# Reshaping a nanobody against a DsbD N-terminal domain protein

The target was a thiol:disulfide interchange protein DsbD N-terminal domain-containing protein from Myxococcales, possibly a single domain of it. The site lay mainly on its beta strands and an adjoining loop, where several arginines sat among polar and nonpolar residues.

Target sequence: MLAPAAAAHALAVLLAAQQLGLGFDGRVQVTSPSPLPVGAQGELSVTILDTPAEVTTLSVRLRSTQVVLPENRLSARDVVDPQASQPRVRARFQAPKVPGRYEVQGLVEYVTCDAERCRPRRSQVVWVVEATAAVGTP

The binder was a nanobody of 115 residues, which started as: QVQLQESGGGLVQAGGSLRLSCAASGSVISRATLTWYRQAPGKQREWVATMAPAGITAYASSVEGRFTLSRDNAKNTVYLQMNSLKPEDTAVYYCNLSLDFDEYWGQGTQVTVSS

Predicted starting complex, target first:
């Protein structure tokens, strides 16, 4: 499997991604995509576990140094099922052309309400994108 | 780096009006989420209103119908028009701007509503 030092780095990244995947307050959920070949297109998503009272204020911003993000500013228009109680937003990406592990950072903003009070939420998340070589190499 | 400057606060009698301004450095208002908060002495900071990048607005129930957000892109400024003010609206009002992955705060402007 992984070399001991590489396994330690992979575990640390996995733990950080799991923590960031739930946001700082645990109100959003991300799932990193499965590994895909260099240059391949894929999708990443985030689900807002709250039920936003004001879904129209939903904003998802994406950022990466090396993962290509054709759409890096998403809104309520990009919700997969507008009738779902937990909205999910998907974004397309293209994996880098060099094998490796890369990050996409996300900022999810929305307003949620309970019976007496509304409040804005701001959750930072990270997806891990693993780009693999198309043909085996040493 | 975005800098924010609030203005327009002051002392007003109940039922009066004030317009707060949040001026931003640079032409960033249309790409940012801008939020007004307020904090009265001894209380936690309270959300007042938000303008999303597309210009869609949301308001706390305590101010809905009385407060209105608007923006002027030429002046790089967002306004909070506050009508029918009540003593419970007394607070320091802060503007917050979320642009990309950065968050910026103004220093606040005092609003005092006397009965």

Residues are numbered sequentially along each chain, without an antibody numbering scheme. All structures and effects on binding were computed, and none was tested by experiment. Each step changed the best design so far, called the reference, and was compared with it.

## CDR1 and CDR2 at the target's strands and loop

The first step was R31L. In CDR1, the binder's Arg31 had made a backbone hydrogen bond with target Arg61 and lain against target Arg73, bringing two positive charges close together. Predicted binding was much stronger, and the variant became the reference.

Leu31 still rested on Arg73, although the hydrogen bond was gone, and binder Ala58 gained contact with target Val111. Leucine probably relieved the charge repulsion while preserving contact with the hydrocarbon part of the arginine side chain.

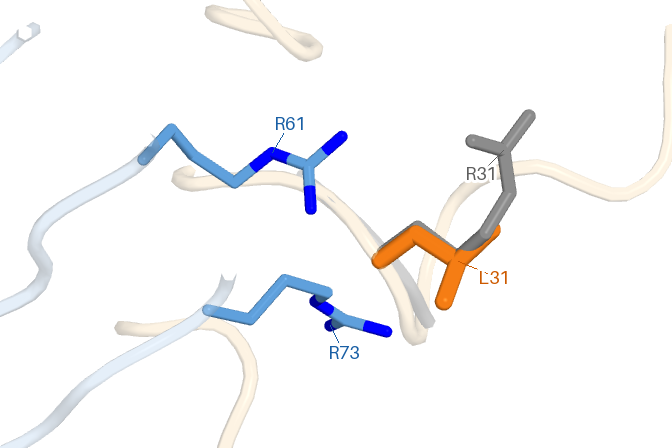
R31L is shown with target Arg61 and Arg73, with the old side chain in gray, the new one in orange and target residues in blue. Here and below, any dashes link polar atoms that lie close in one sampled model; some don't hold up in repeat predictions, and the text doesn't count them.

Next, I56D replaced a CDR2 isoleucine that had leaned on target Thr56. The change was predicted to be beneficial and was carried forward. Asp56 touched the same threonine, while binder Phe101 lost contact with target Leu62. Aspartate may have suited this polar loop better, but the contacts did not explain the gain.

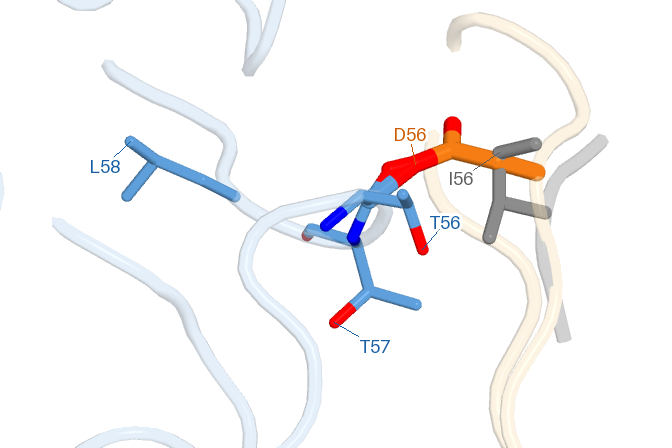
I56D is shown beside target Thr56, Thr57 and Leu58.

## CDR3 on the strand surface

The third step combined I29V+F101W+E103L. In CDR1, Ile29 had made no lasting contact with the target. In CDR3, Phe101 had covered target Arg61, Arg63, Gln105, Gly106 and Leu107 and made a backbone hydrogen bond with target Arg122, which Glu103 also touched. This variant was expected to be a stronger binder, so all three changes entered the reference.

Val29 stayed out of the interface, and Leu103 lay against Arg122. Trp101 kept the phenylalanine's contacts and also reached target Leu62 and Gln124. Added nonpolar contact was a plausible cause, but this step alone could not assign credit to any one change.

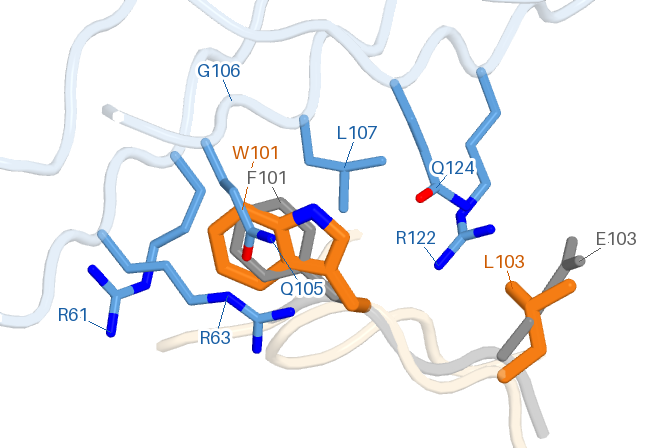
F101W and E103L are shown with target residues including Arg61, Arg63, Leu107, Arg122 and Gln124.

W101E then put an acid in place of the tryptophan that spanned this broad patch. Predicted binding was weaker, and Trp101 stayed. Glu101 formed a salt bridge with target Arg63 and kept the backbone bond to Arg122, but left the rest of the patch uncovered. Binder Asp100 also lost its salt bridge with target Arg73. The new charge pair apparently could not make up for these losses.

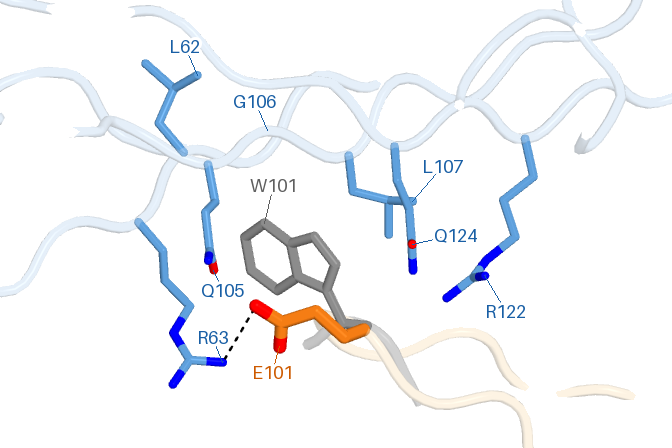
W101E is shown with target residues including Leu62, Arg63, Leu107 and Arg122.

With W101F, the same tryptophan reverted to the original phenylalanine. The change was predicted to be neutral, leaving the reference as it was. Phe101 held all of the tryptophan's contacts except target Gln124, so either ring seemed sufficient. This suggested that the third step's gain owed more to I29V, E103L or both.

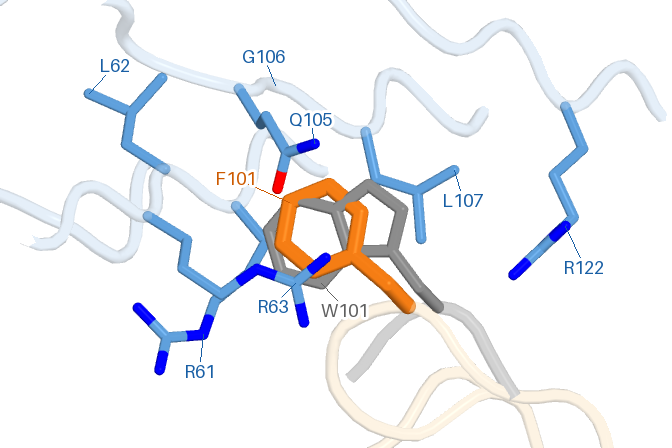
W101F is shown against target Arg61 to Arg63, Gln105 to Leu107, and Arg122.

## CDR2 and CDR3 together

P53L+D56E+L103V altered three contacting residues. In the reference, Pro53 sat on target Ser59, Asp56 hydrogen-bonded to the backbone of target Thr57, and Leu103 rested on target Arg122. The result was expected to be a much weaker binder and was set aside.

Leu53 reached beyond Ser59 to target Arg61 and Arg73, Glu56 added a hydrogen bond to target Thr56, and Val103 still touched Arg122. However, Arg73 lost both its backbone hydrogen bond with binder Leu31 and its salt bridge with binder Asp100, and binder Ala58 left target Val111. The new contacts may have displaced more valuable ones, though no single change could be blamed.

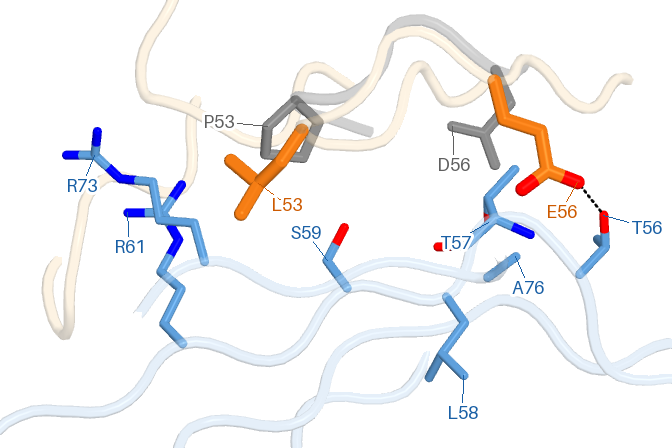
D56E and P53L are shown with target residues including Thr56, Thr57, Ser59, Arg61 and Arg73.

The next step was T50R+P53G+W101A. Binder Thr50 had contacted target Thr57 and Val111, Pro53 had met target Ser59, and Trp101 had covered the strand patch. Predicted binding was far weaker, and the reference stood.

The variant could not be placed on the target with confidence, so its contacts were unknown. Losing the aromatic ring, loosening CDR2 with glycine and adding a bulky positive charge were all possible causes.

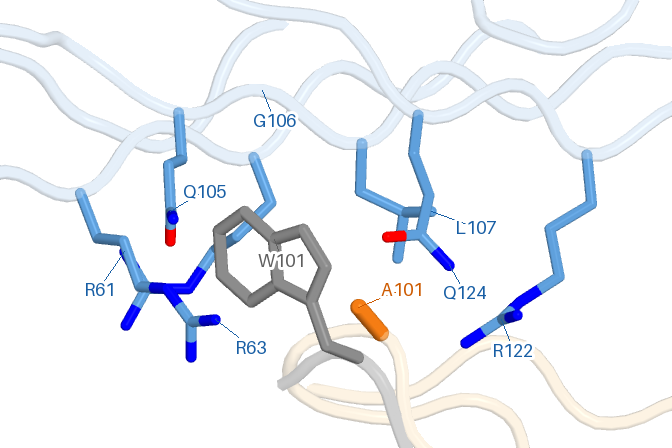
W101A is shown with the variant laid onto the reference's pose, near target residues including Arg61, Arg63, Leu107 and Arg122.

## The binder's loops around target Arg73, Thr57 and Arg122

L31F exchanged the leucine that lay against target Arg73 and shared a backbone hydrogen bond with it. Predicted binding was about the same, and Leu31 was retained. Phe31 made both interactions too, consistent with the idea that removing the positive charge had mattered more than the exact nonpolar shape.

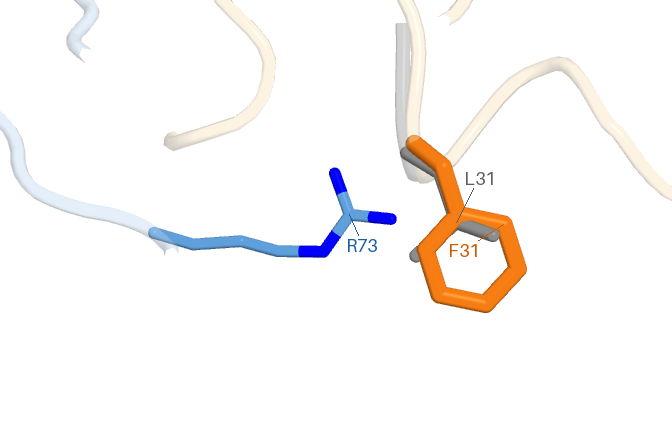
L31F is shown next to target Arg73.

In CDR2, T57L replaced the binder's Thr57, which only grazed the target's identically numbered Thr57. This change was predicted to be neutral and was not kept. Leucine made equally faint contact, so its extra nonpolar surface probably went unused.

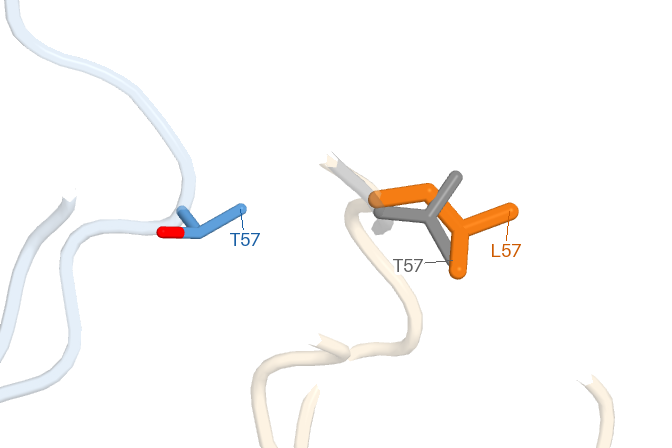
The binder's T57L is shown beside the target's Thr57.

D102E lengthened a CDR3 acid that just brushed target Arg122. The variant was expected to bind about as well as the reference, which kept Asp102. Glu102 remained at the fringe of the interface, where the extra reach produced no salt bridge.

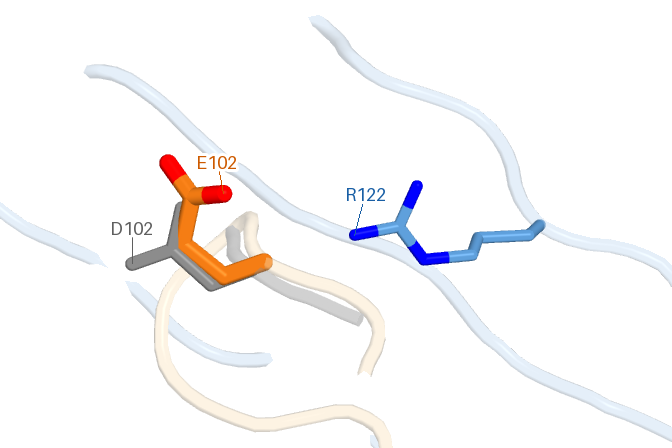
D102E is shown near target Arg122.

A58I enlarged the CDR2 alanine that touched target Val111. It was predicted to be deleterious, so Ala58 remained. Ile58 kept that contact and added target Glu54 and Thr57, while binder Asp56 gained contact with target Thr56. These additions did not explain the loss, although a branched side chain might have crowded the polar loop.

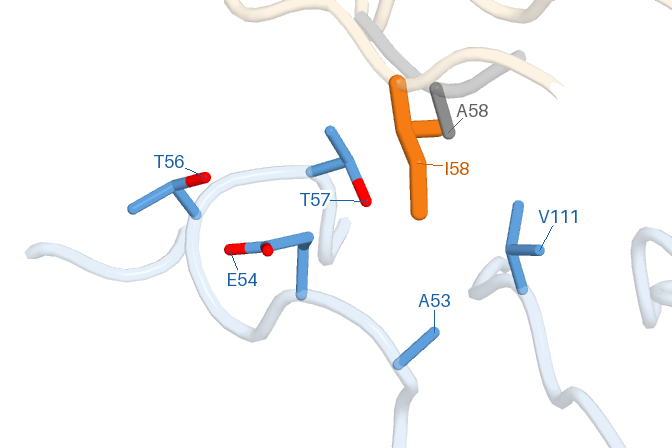
A58I is shown among target Ala53, Glu54, Thr56, Thr57 and Val111.

## CDR3 and CDR1 around target Leu107 and Glu109

W101Y placed tyrosine where tryptophan had covered the patch around target Arg61 and Leu107. Predicted binding was much weaker, and the change was dropped.

Tyr101 hydrogen-bonded to the backbone of target Gly106 and Leu107 but lost target Arg61, Leu62 and Gln105. The salt bridge between binder Asp100 and target Arg73 also disappeared. Because phenylalanine had been tolerated, the hydroxyl was the likely cause: satisfying it may have drawn the ring away from part of the patch.

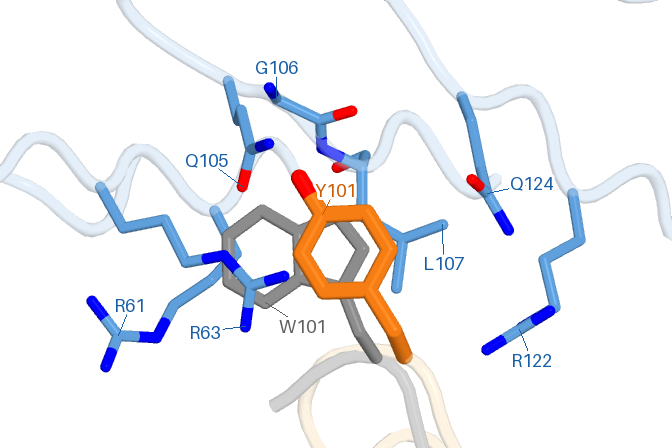
W101Y is shown with target residues including Arg61, Arg63, Gln105, Gly106 and Leu107.

L31Y+T33K+A52S came next. Leu31 had contacted target Arg73, Thr33 had touched and hydrogen-bonded to target Glu109, and Ala52 in CDR2 had rested on target Thr57. Together, the changes were predicted to be strongly deleterious, and none was adopted.

The nanobody was modeled in a different pose. Tyr31 had no stable contact, Lys33 hydrogen-bonded to target Asn72 and the backbone of Leu69 and Glu71, and Ser52 bonded to the backbone of target Thr65 and Gln66. The shift suggested that the combination fitted the original site poorly, without revealing which change was responsible.

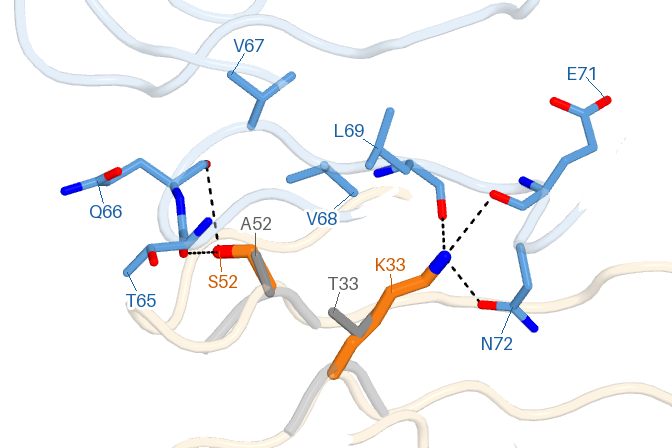
T33K and A52S are shown with the old binder laid onto the new pose, near target Thr65 to Leu69, Glu71 and Asn72.

T33H changed only the threonine that bonded to target Glu109. Predicted binding was essentially unchanged, and the reference kept Thr33. His33 still touched Glu109, but now lay against target Thr57 as well and hydrogen-bonded to its backbone instead. One polar interaction seemed to compensate for the other.

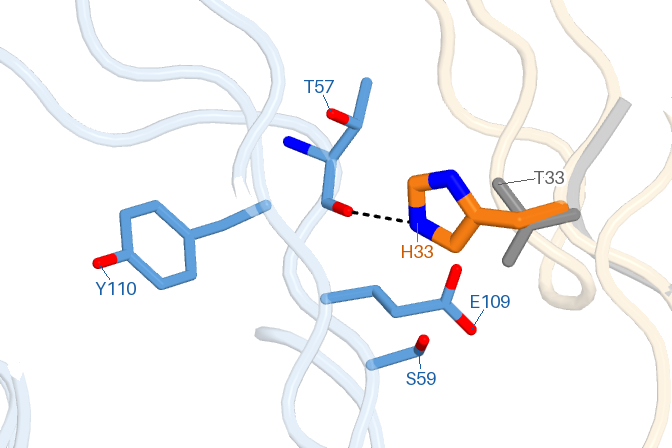
T33H is shown with target Thr57, Ser59, Glu109 and Tyr110.

## Contacts at target Arg122, Glu109 and Cys118

L103D swapped the leucine lying on target Arg122 for a short acid. The variant was expected to be a far weaker binder, and Leu103 was retained.

Asp103 formed a salt bridge with Arg122, but binder Trp101 lost its backbone hydrogen bond to that residue. Binder Asp100 also lost its bridge to target Arg61, and Leu31 no longer lay against target Arg73. The new charge pair may have pulled CDR3 out of position, a reading consistent with the earlier gain when Glu103 was among the residues replaced.

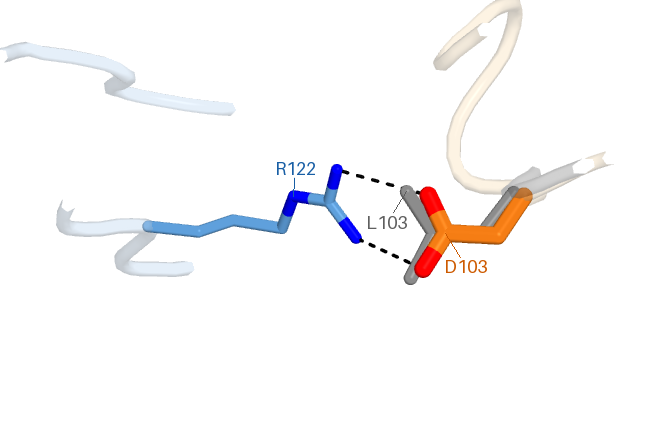
L103D is shown beside target Arg122.

In T33G+T57V+Y59P, binder Thr33 had bonded to target Glu109, while binder Thr57 and Tyr59 had only skimmed target Thr57 and Cys118, respectively. The combination was predicted to be deleterious and was not carried forward.

Gly33 and Pro59 made no persistent contacts, and Val57 stayed marginal. Binder Asp56 gained contact with target Thr56, but Ala58 lost target Val111. The missing bond to Glu109 or a backbone distortion from proline could have contributed, and this step did not separate them.

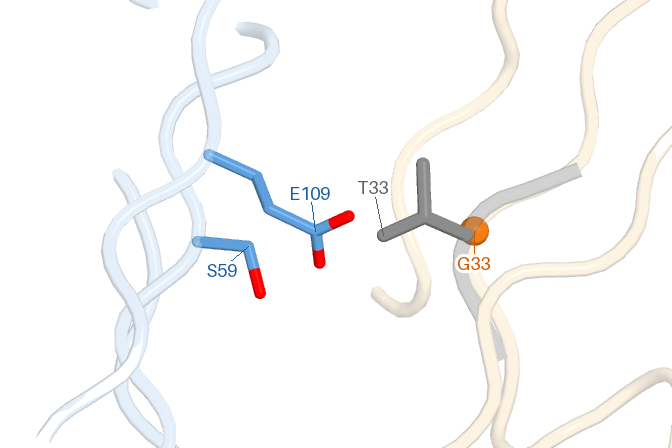
T33G is shown with target Ser59 and Glu109.

## The whole interface

The best design was the reference set in the third step, carrying I29V+R31L+I56D+F101W+E103L. Its predicted binding was much stronger than that of the starting nanobody, and its interface was modeled with confidence.

Final sequence: QVQLQESGGGLVQAGGSLRLSCAASGSVVSLATLTWYRQAPGKQREWVATMAPAGDTAYASSVEGRFTLSRDNAKNTVYLQMNSLKPEDTAVYYCNLSLDWDLYWGQGTQVTVSS

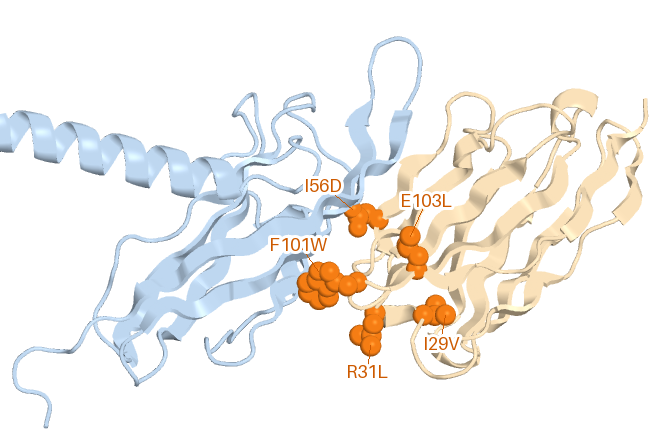
The final complex is shown with the target in pale blue, the binder in pale orange and the side chains that differ from the start as orange spheres.

Against this target, the predictions favored a nonpolar residue, leucine or phenylalanine, at binder position 31 beside target Arg73. In CDR3, they favored tryptophan or phenylalanine at 101 over the strand patch, and leucine at 103 against target Arg122. In CDR2, they preferred aspartate to isoleucine at 56 and alanine to isoleucine at 58. Position 33, facing target Glu109, accepted threonine or histidine.

Several unchanged binder residues also supported the modeled interface. Asp100 bridged target Arg61 and Arg73, Ser98 hydrogen-bonded to target Glu109 and Arg122, and framework Trp47 covered target Val111, Cys118 and Pro120.

The predictions argued against arginine at binder position 31, tyrosine or glutamate at 101, and aspartate at 103. Even on this arginine-rich surface, they favored preserving the existing nonpolar contacts and the salt bridges of binder Asp100 over adding a new charge pair or hydrogen bond at their expense.